Scientist: The binder covers a mostly helical surface of an Hpt domain protein from Bacillota, where hydrophobic side chains lie among polar and charged ones.

The target sequence is: MADVKIIMETYGVNYALTMERFMRQEKMYVRILGMLFKDESLGDLRQALQAKNLDGAFQAAHTLKGVSGNLGLTPLYEAVCDIVEPLRHGEKRSDYPAMLEKIEEEFAKVRQMHEELTACQL

The starting minibinder, 66 residues long, is: SRRRREGLSREEREREMRRLIRHAIEIIRRFRDNPTLIRATIEFALRELDPEYIEEFRRALREALQ

Here is the predicted structure of the unmutated complex.
């Protein structure tokens, strides 16, 4: 069986710290992680940025920050943090599309990690 | 999934069910400000608990969310 620790650390997740938050229950963590892909925040962020709706973009990014942080998804969390602060202040920036692209890239890596974790637990 | 430990005595199964409740409730308390994680934890617990423990979980859940 591939090691859950190895899979998570390959993505950049601090396994020990994250598992302590989830009472060292790996099955519970993997199931809860799967709910991220049903969360609408990333899609909402994309749509708000396309519409130049900075308040909506902030709300979506802030939600995604909270979820990714609590799940220990450090690379995704950091990419989301980069966009949250300028959005919080209503800044008009030309680099929001690049920030979104990085967020979507990291989100896809989390999806890959989850697929590996799910296969590992069979 | 709740059948993976077939062969457990009634007492062992009871201890496992109550441990699951404790862990789920602690997660919910730790992530009070995150409705997505709370919902996911509730769904996990309801899927894994034997039916006779669901009311005990609901009572603990009401207390934790109060």
């Amino acid at each position: 069986m591939a090691d859950v620790k190895i899979i998570m650390e390959t993505y950049g997740v601090n396994y020990a710290l994250t598992m302590e938050r989830f009472m060292r229950q790996e099955k519970m963590y993997v199931r809860i992680l799967g709910m991220l892909f049903k969360d609408e925040s990333l899609g909402d962020l994309r749509q708000a940025l396309q519409a130049k709706n900075l308040d909506g973009a902030f709300q979506a990014a802030h939600t995604l920050k909270g979820v990714s942080g609590n799940l220990g998804l450090t690379p995704l969390y950091e990419a989301v943090c980069d966009i949250v602060e300028p959005l919080r202040h209503g800044e008009k920036r030309s680099d929001y599309p690049a920030m979104l692209e990085k967020i979507e890239e990291e989100f896809a890596k989390v999806r890959q990690m989850h697929e590996e974790l799910t296969a590992c637990q069979l | 999934s709740r059948r993976r430990r077939e062969g457990l005595s009634r007492e062992e199964r009871e201890r496992e069910m109550r441990r699951l409740i404790r862990h789920a409730i602690e997660i919910i308390r730790r992530f009070r400000d995150n409705p997505t994680l709370i919902r996911a934890t509730i769904e996990f617990a309801l899927r894994e608990l034997d039916p006779e423990y669901i009311e005990e979980f609901r009572r603990a859940l009401r207390e934790a969310l109060q």

How are its variants compared?

Colleague: Each mutation is made on the best design so far and judged against it. All structures and outcomes are computed predictions, not laboratory measurements.

Scientist: The first step is E26D, in the binder's first helix. What happens?

Colleague: It is predicted to be harmful. E26 rests against target M23, and with aspartate the binder has no reliably modelled pose. The charge is unchanged, so the shorter reach may be responsible. E26 stays.

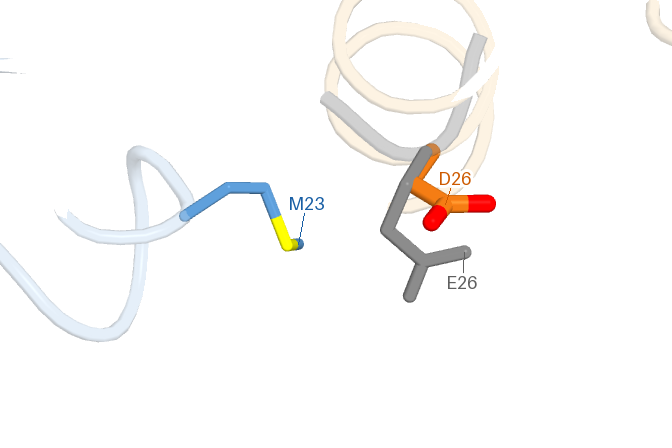
E26D beside target M23, with the old side chain gray, the new one orange and target residues blue. These views use one predicted model apiece and draw its polar contacts as dashes; a bond that most other predictions lack is treated as absent in the text.

Scientist: What about A40W, in the second helix?

Colleague: The calculation strongly favors it, and it is carried forward. Alanine touches only target M35, whereas tryptophan reaches target I32, M35, L36, D39 and V67. Its broad ring probably fills a largely hydrophobic patch that a methyl group leaves uncovered. Binder H23, R30 and T41 also gain packing, although binder T36 loses its hydrogen bond to target D39.

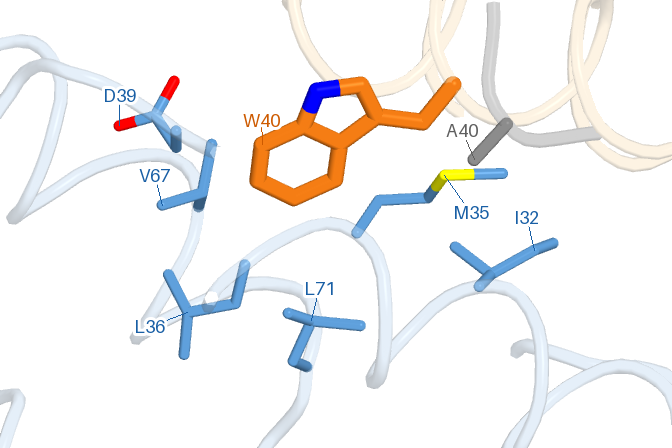
A40W with target I32, M35, L36, D39, V67 and L71.

Scientist: And H23T, in the first helix?

Colleague: It is predicted to be harmless, with no gain, so H23 remains. Threonine keeps histidine's contacts with target Q25 and M28 but not M23, and binder R30 loses its hydrogen bond to the backbone of target R21. Those losses appear tolerable.

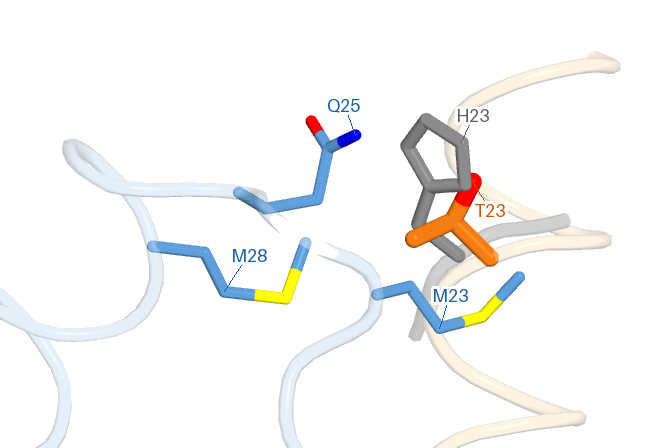
H23T with target M23, Q25 and M28.

Scientist: How does L37Y fare in the second helix?

Colleague: The predicted effect is strongly negative, and leucine is kept. L37 lies against target N70, while the tyrosine variant cannot be placed on the target with confidence. There may be too little room here for a long, rigid ring.

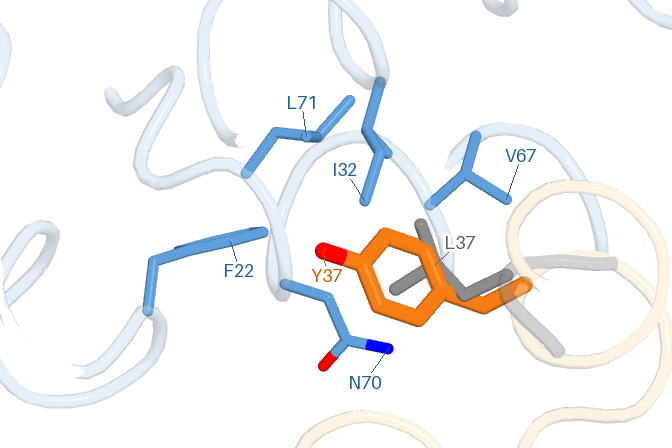
L37Y with target F22, I32, V67, N70 and L71.

Scientist: What does H23E do?

Colleague: It is heavily disfavored by the calculation and dropped. Glutamate touches target Q25 but gives up M23 and M28. Binder I27 and F44 lose some packing, and binder R30 loses its bond to target R21. Since neutral threonine is tolerated, a negative charge beside the target's methionines is a plausible cause.

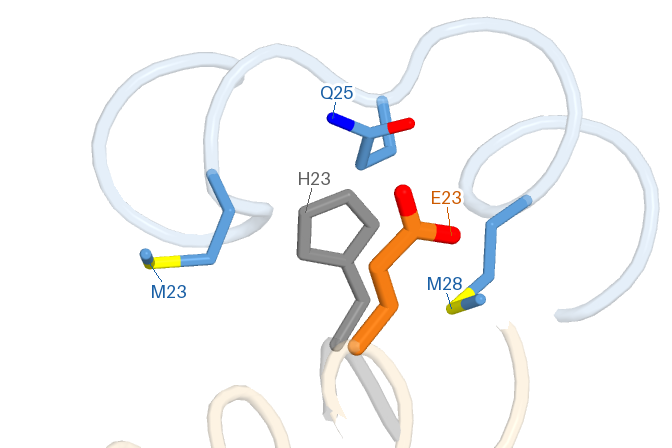
H23E with target M23, Q25 and M28.

Scientist: And R2Y, near the binder's amino terminus?

Colleague: The predicted effect is neutral, so R2 stays. Arginine touches L122 at the very end of the target, and tyrosine finds no lasting partner. That contact between chain ends probably contributes little.

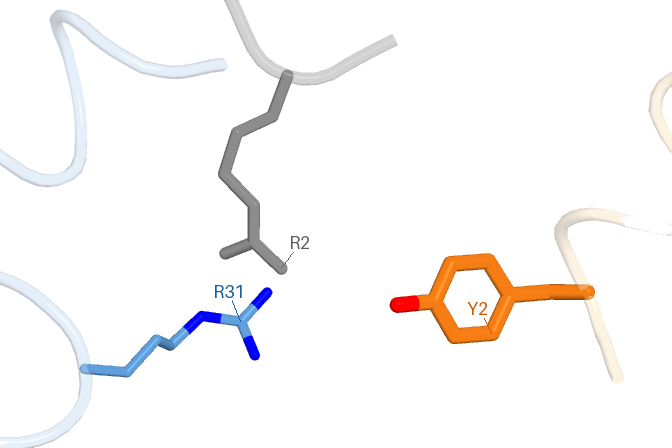
R2Y with target R31, the old binder superimposed on the new pose.

Scientist: What comes of R47I, in the second helix?

Colleague: It is predicted to be harmless but no help, and is not adopted. Arginine sits near the likewise positive target K38. Isoleucine removes that pairing and makes no consistent contact, which suggests that any repulsion costs little.

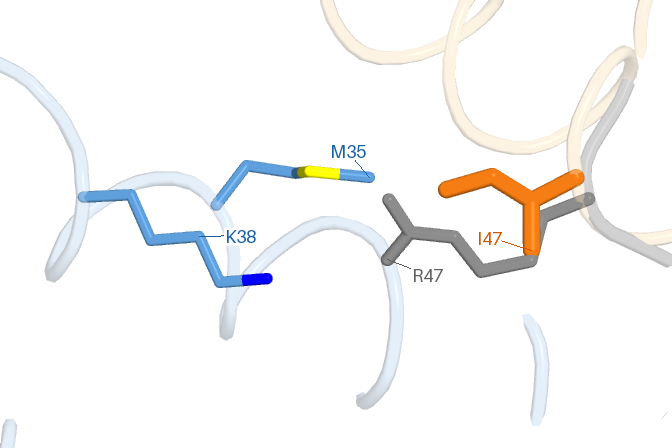
R47I with target M35 and K38.

Scientist: The next step is F44Y, on the same helix. How does it compare?

Colleague: It is predicted to be helpful and joins W40 in the best design so far. Both rings lie against target M28, R31 and I32. Tyrosine adds a hydroxyl, but the unchanged contacts do not explain the gain.

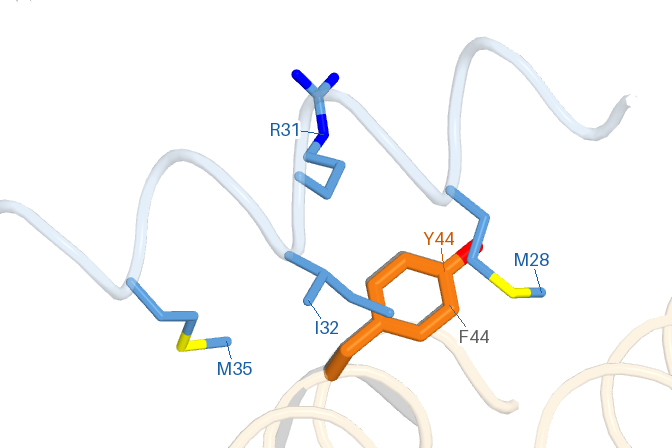
F44Y with target M28, R31, I32 and M35.

Scientist: And Y44L at that position?

Colleague: The calculation has no clear preference, so Y44 is retained. Leucine keeps target M28 and R31 but loses I32. Binder H23 and W40 shed some packing, while binder E26 gains a hydrogen bond to target Q25 and binder I27 reaches target I32. These shifts may offset each other, and an aromatic ring seems dispensable here.

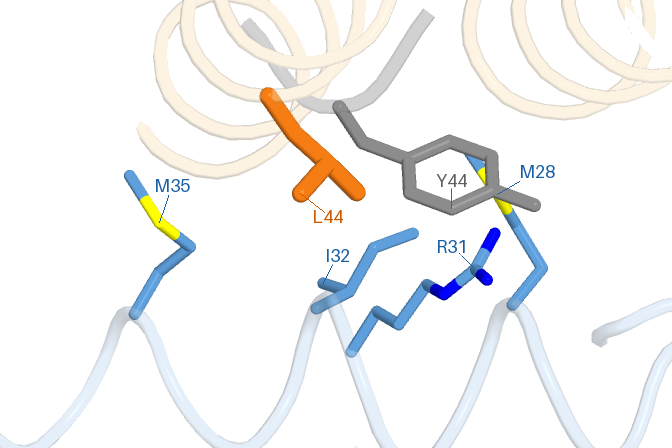
Y44L with target M28, R31, I32 and M35.

Scientist: What about R30D, in the first helix?

Colleague: The predicted effect is negative, and R30 stays. Arginine donates hydrogen bonds to the backbone of target E20 and R21 and leans on target M23. Aspartate only grazes target R21 and M23, and binder H23 loses target M28. Being short and unable to donate those bonds probably makes aspartate a poor substitute.

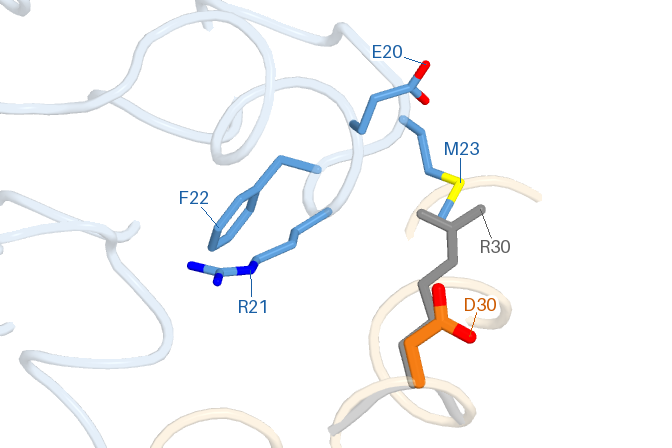
R30D with target E20, R21, F22 and M23.

Scientist: How does N34L do, in the loop between those helices?

Colleague: It is disfavored by the calculation and set aside. Asparagine hydrogen-bonds to the backbone of target G66, whereas leucine simply rests against target G66 and N70. Nonpolar contact apparently cannot replace a polar bond here.

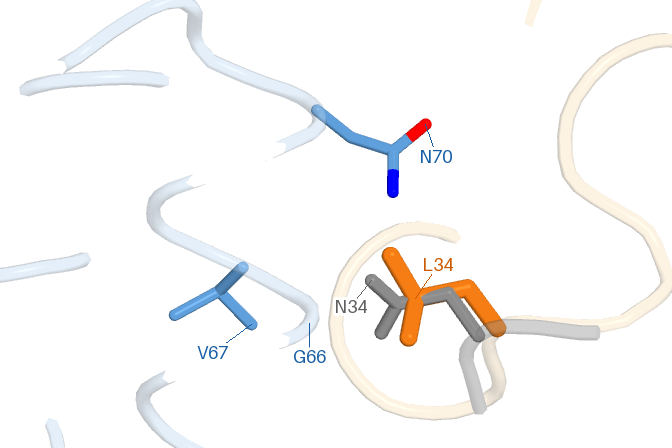
N34L with target G66, V67 and N70.

Scientist: Back in the first helix, what does E26W do?

Colleague: It is predicted to be harmful, so glutamate remains. Tryptophan keeps the contact with target M23 and adds target R21. However, binder R30 loses its backbone hydrogen bonds and ends up near the positive charge of target R21, and binder I27 loses target M23. The bulky ring seems to gain contact at its neighbors' expense.

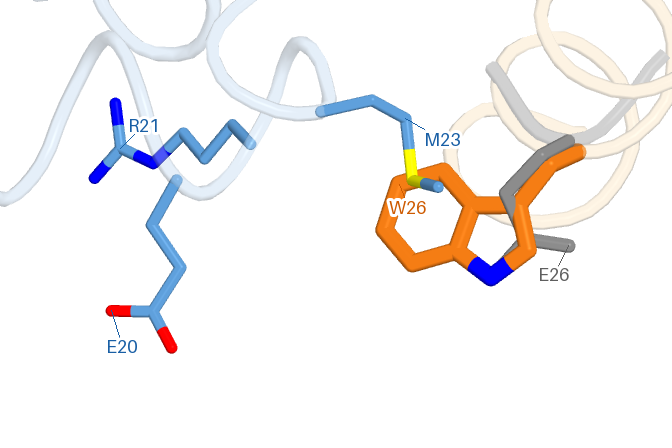
E26W with target E20, R21 and M23.

Scientist: And H23Y?

Colleague: This one is predicted to be harmless, without enough benefit to replace histidine. Tyrosine covers the same target residues, M23, Q25 and M28. That fits a position that accepts uncharged side chains of quite different sizes.

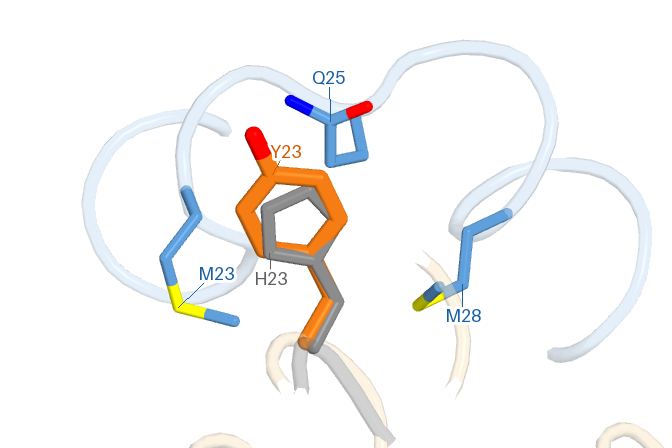
H23Y with target M23, Q25 and M28.

Scientist: What happens with R39Y, in the second helix?

Colleague: The calculation disfavors it, and arginine is kept. Binder R39 only brushes target D39, and tyrosine has no stable contact. Losing a longer-range attraction between opposite charges might matter, but such sparse contacts cannot settle the cause.

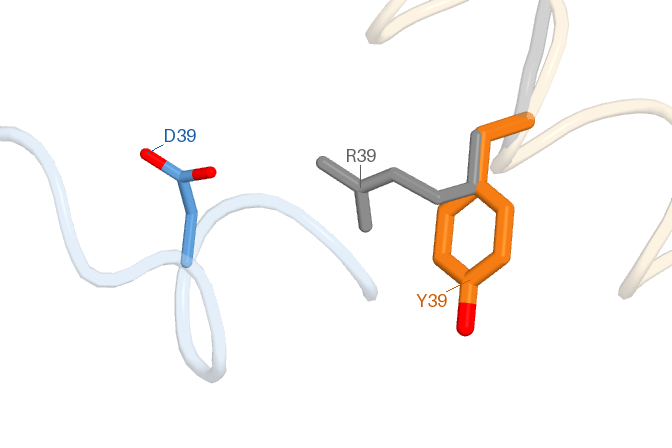
R39Y with target D39.

Scientist: How about N34D, in the loop?

Colleague: The predicted effect is positive, and D34 enters the best design so far. The hydrogen bond to the backbone of target G66 gives way to one with target N70, and binder T36 gains contact with target T63. A carboxylate is a good hydrogen-bond acceptor, and the change of partner may seat the loop better.

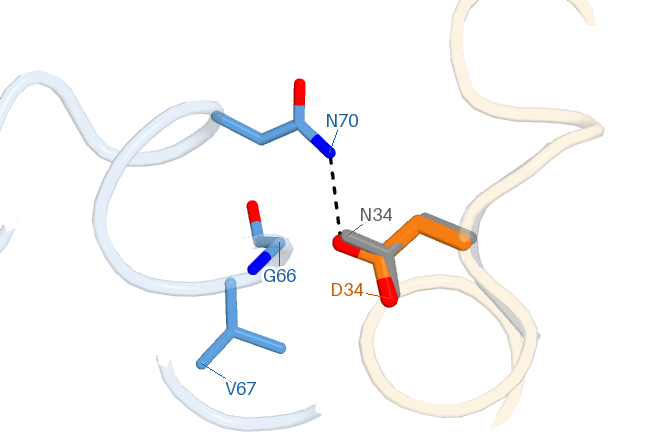
N34D with target G66, V67 and N70.

Scientist: What does reversing a charge with R47E do?

Colleague: Its predicted effect is negligible, so R47 stays. Glutamate trades arginine's proximity to target K38 for a salt bridge with target R31. That looks attractive, but as with isoleucine, the outcome suggests that charge matters little at this position.

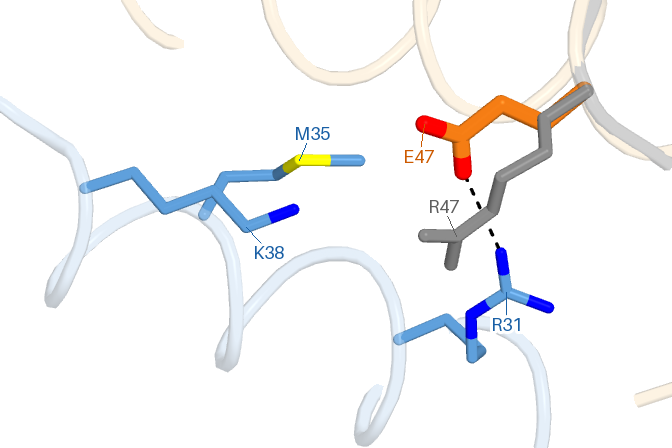
R47E with target R31, M35 and K38.

Scientist: And D34G?

Colleague: It is predicted to be harmful, and aspartate is retained. Glycine loses the hydrogen bond to target N70 and hardly meets that residue, while binder T36 loses target T63. As with leucine, the missing polar side chain is a likely cause, and extra loop flexibility may contribute.

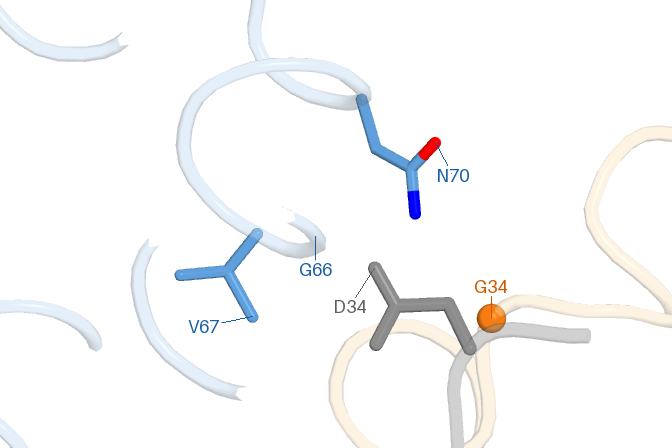
D34G with target G66, V67 and N70.

Scientist: Which design comes out best overall?

Colleague: The one carrying A40W, F44Y and N34D. The calculation strongly favors it over the start, and its interface is modelled with confidence.

Its sequence is: SRRRREGLSREEREREMRRLIRHAIEIIRRFRDDPTLIRWTIEYALRELDPEYIEEFRRALREALQ

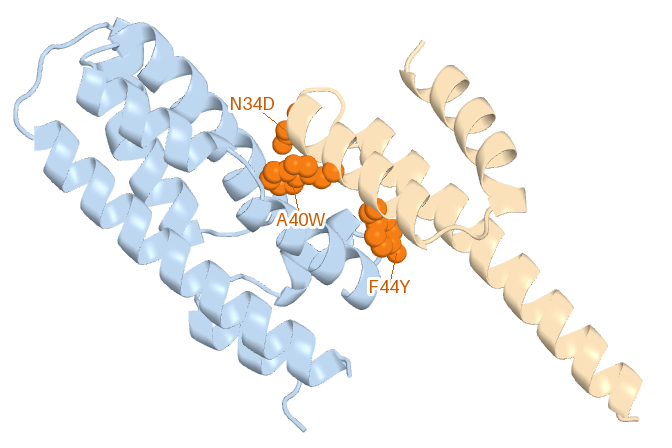
The whole final complex, with the target pale blue, the binder pale orange and the side chains that differ from the start as orange spheres.

Scientist: So what does this target want from a binder?

Colleague: Above all, the predictions favor a large hydrophobic ring, tryptophan, at binder position 40, over target I32, M35, L36 and V67. Around it they favor hydrogen bonds, from binder R30 to the backbone of target E20 and R21, and between binder D34 and target N70. At binder position 44, tyrosine is preferred to phenylalanine, with leucine about as good as tyrosine. Binder I27 and F31 pack around target F22, though no mutation tests them.

The predictions also favor keeping binder E26, L37 and R39. In the binder, they argue against negative charge at 23 or 30, large rings at 26, 37 or 39, a shorter acid at 26, and leucine or glycine at 34. There is more freedom at binder positions 2 and 47, and at 23 among the uncharged side chains tried.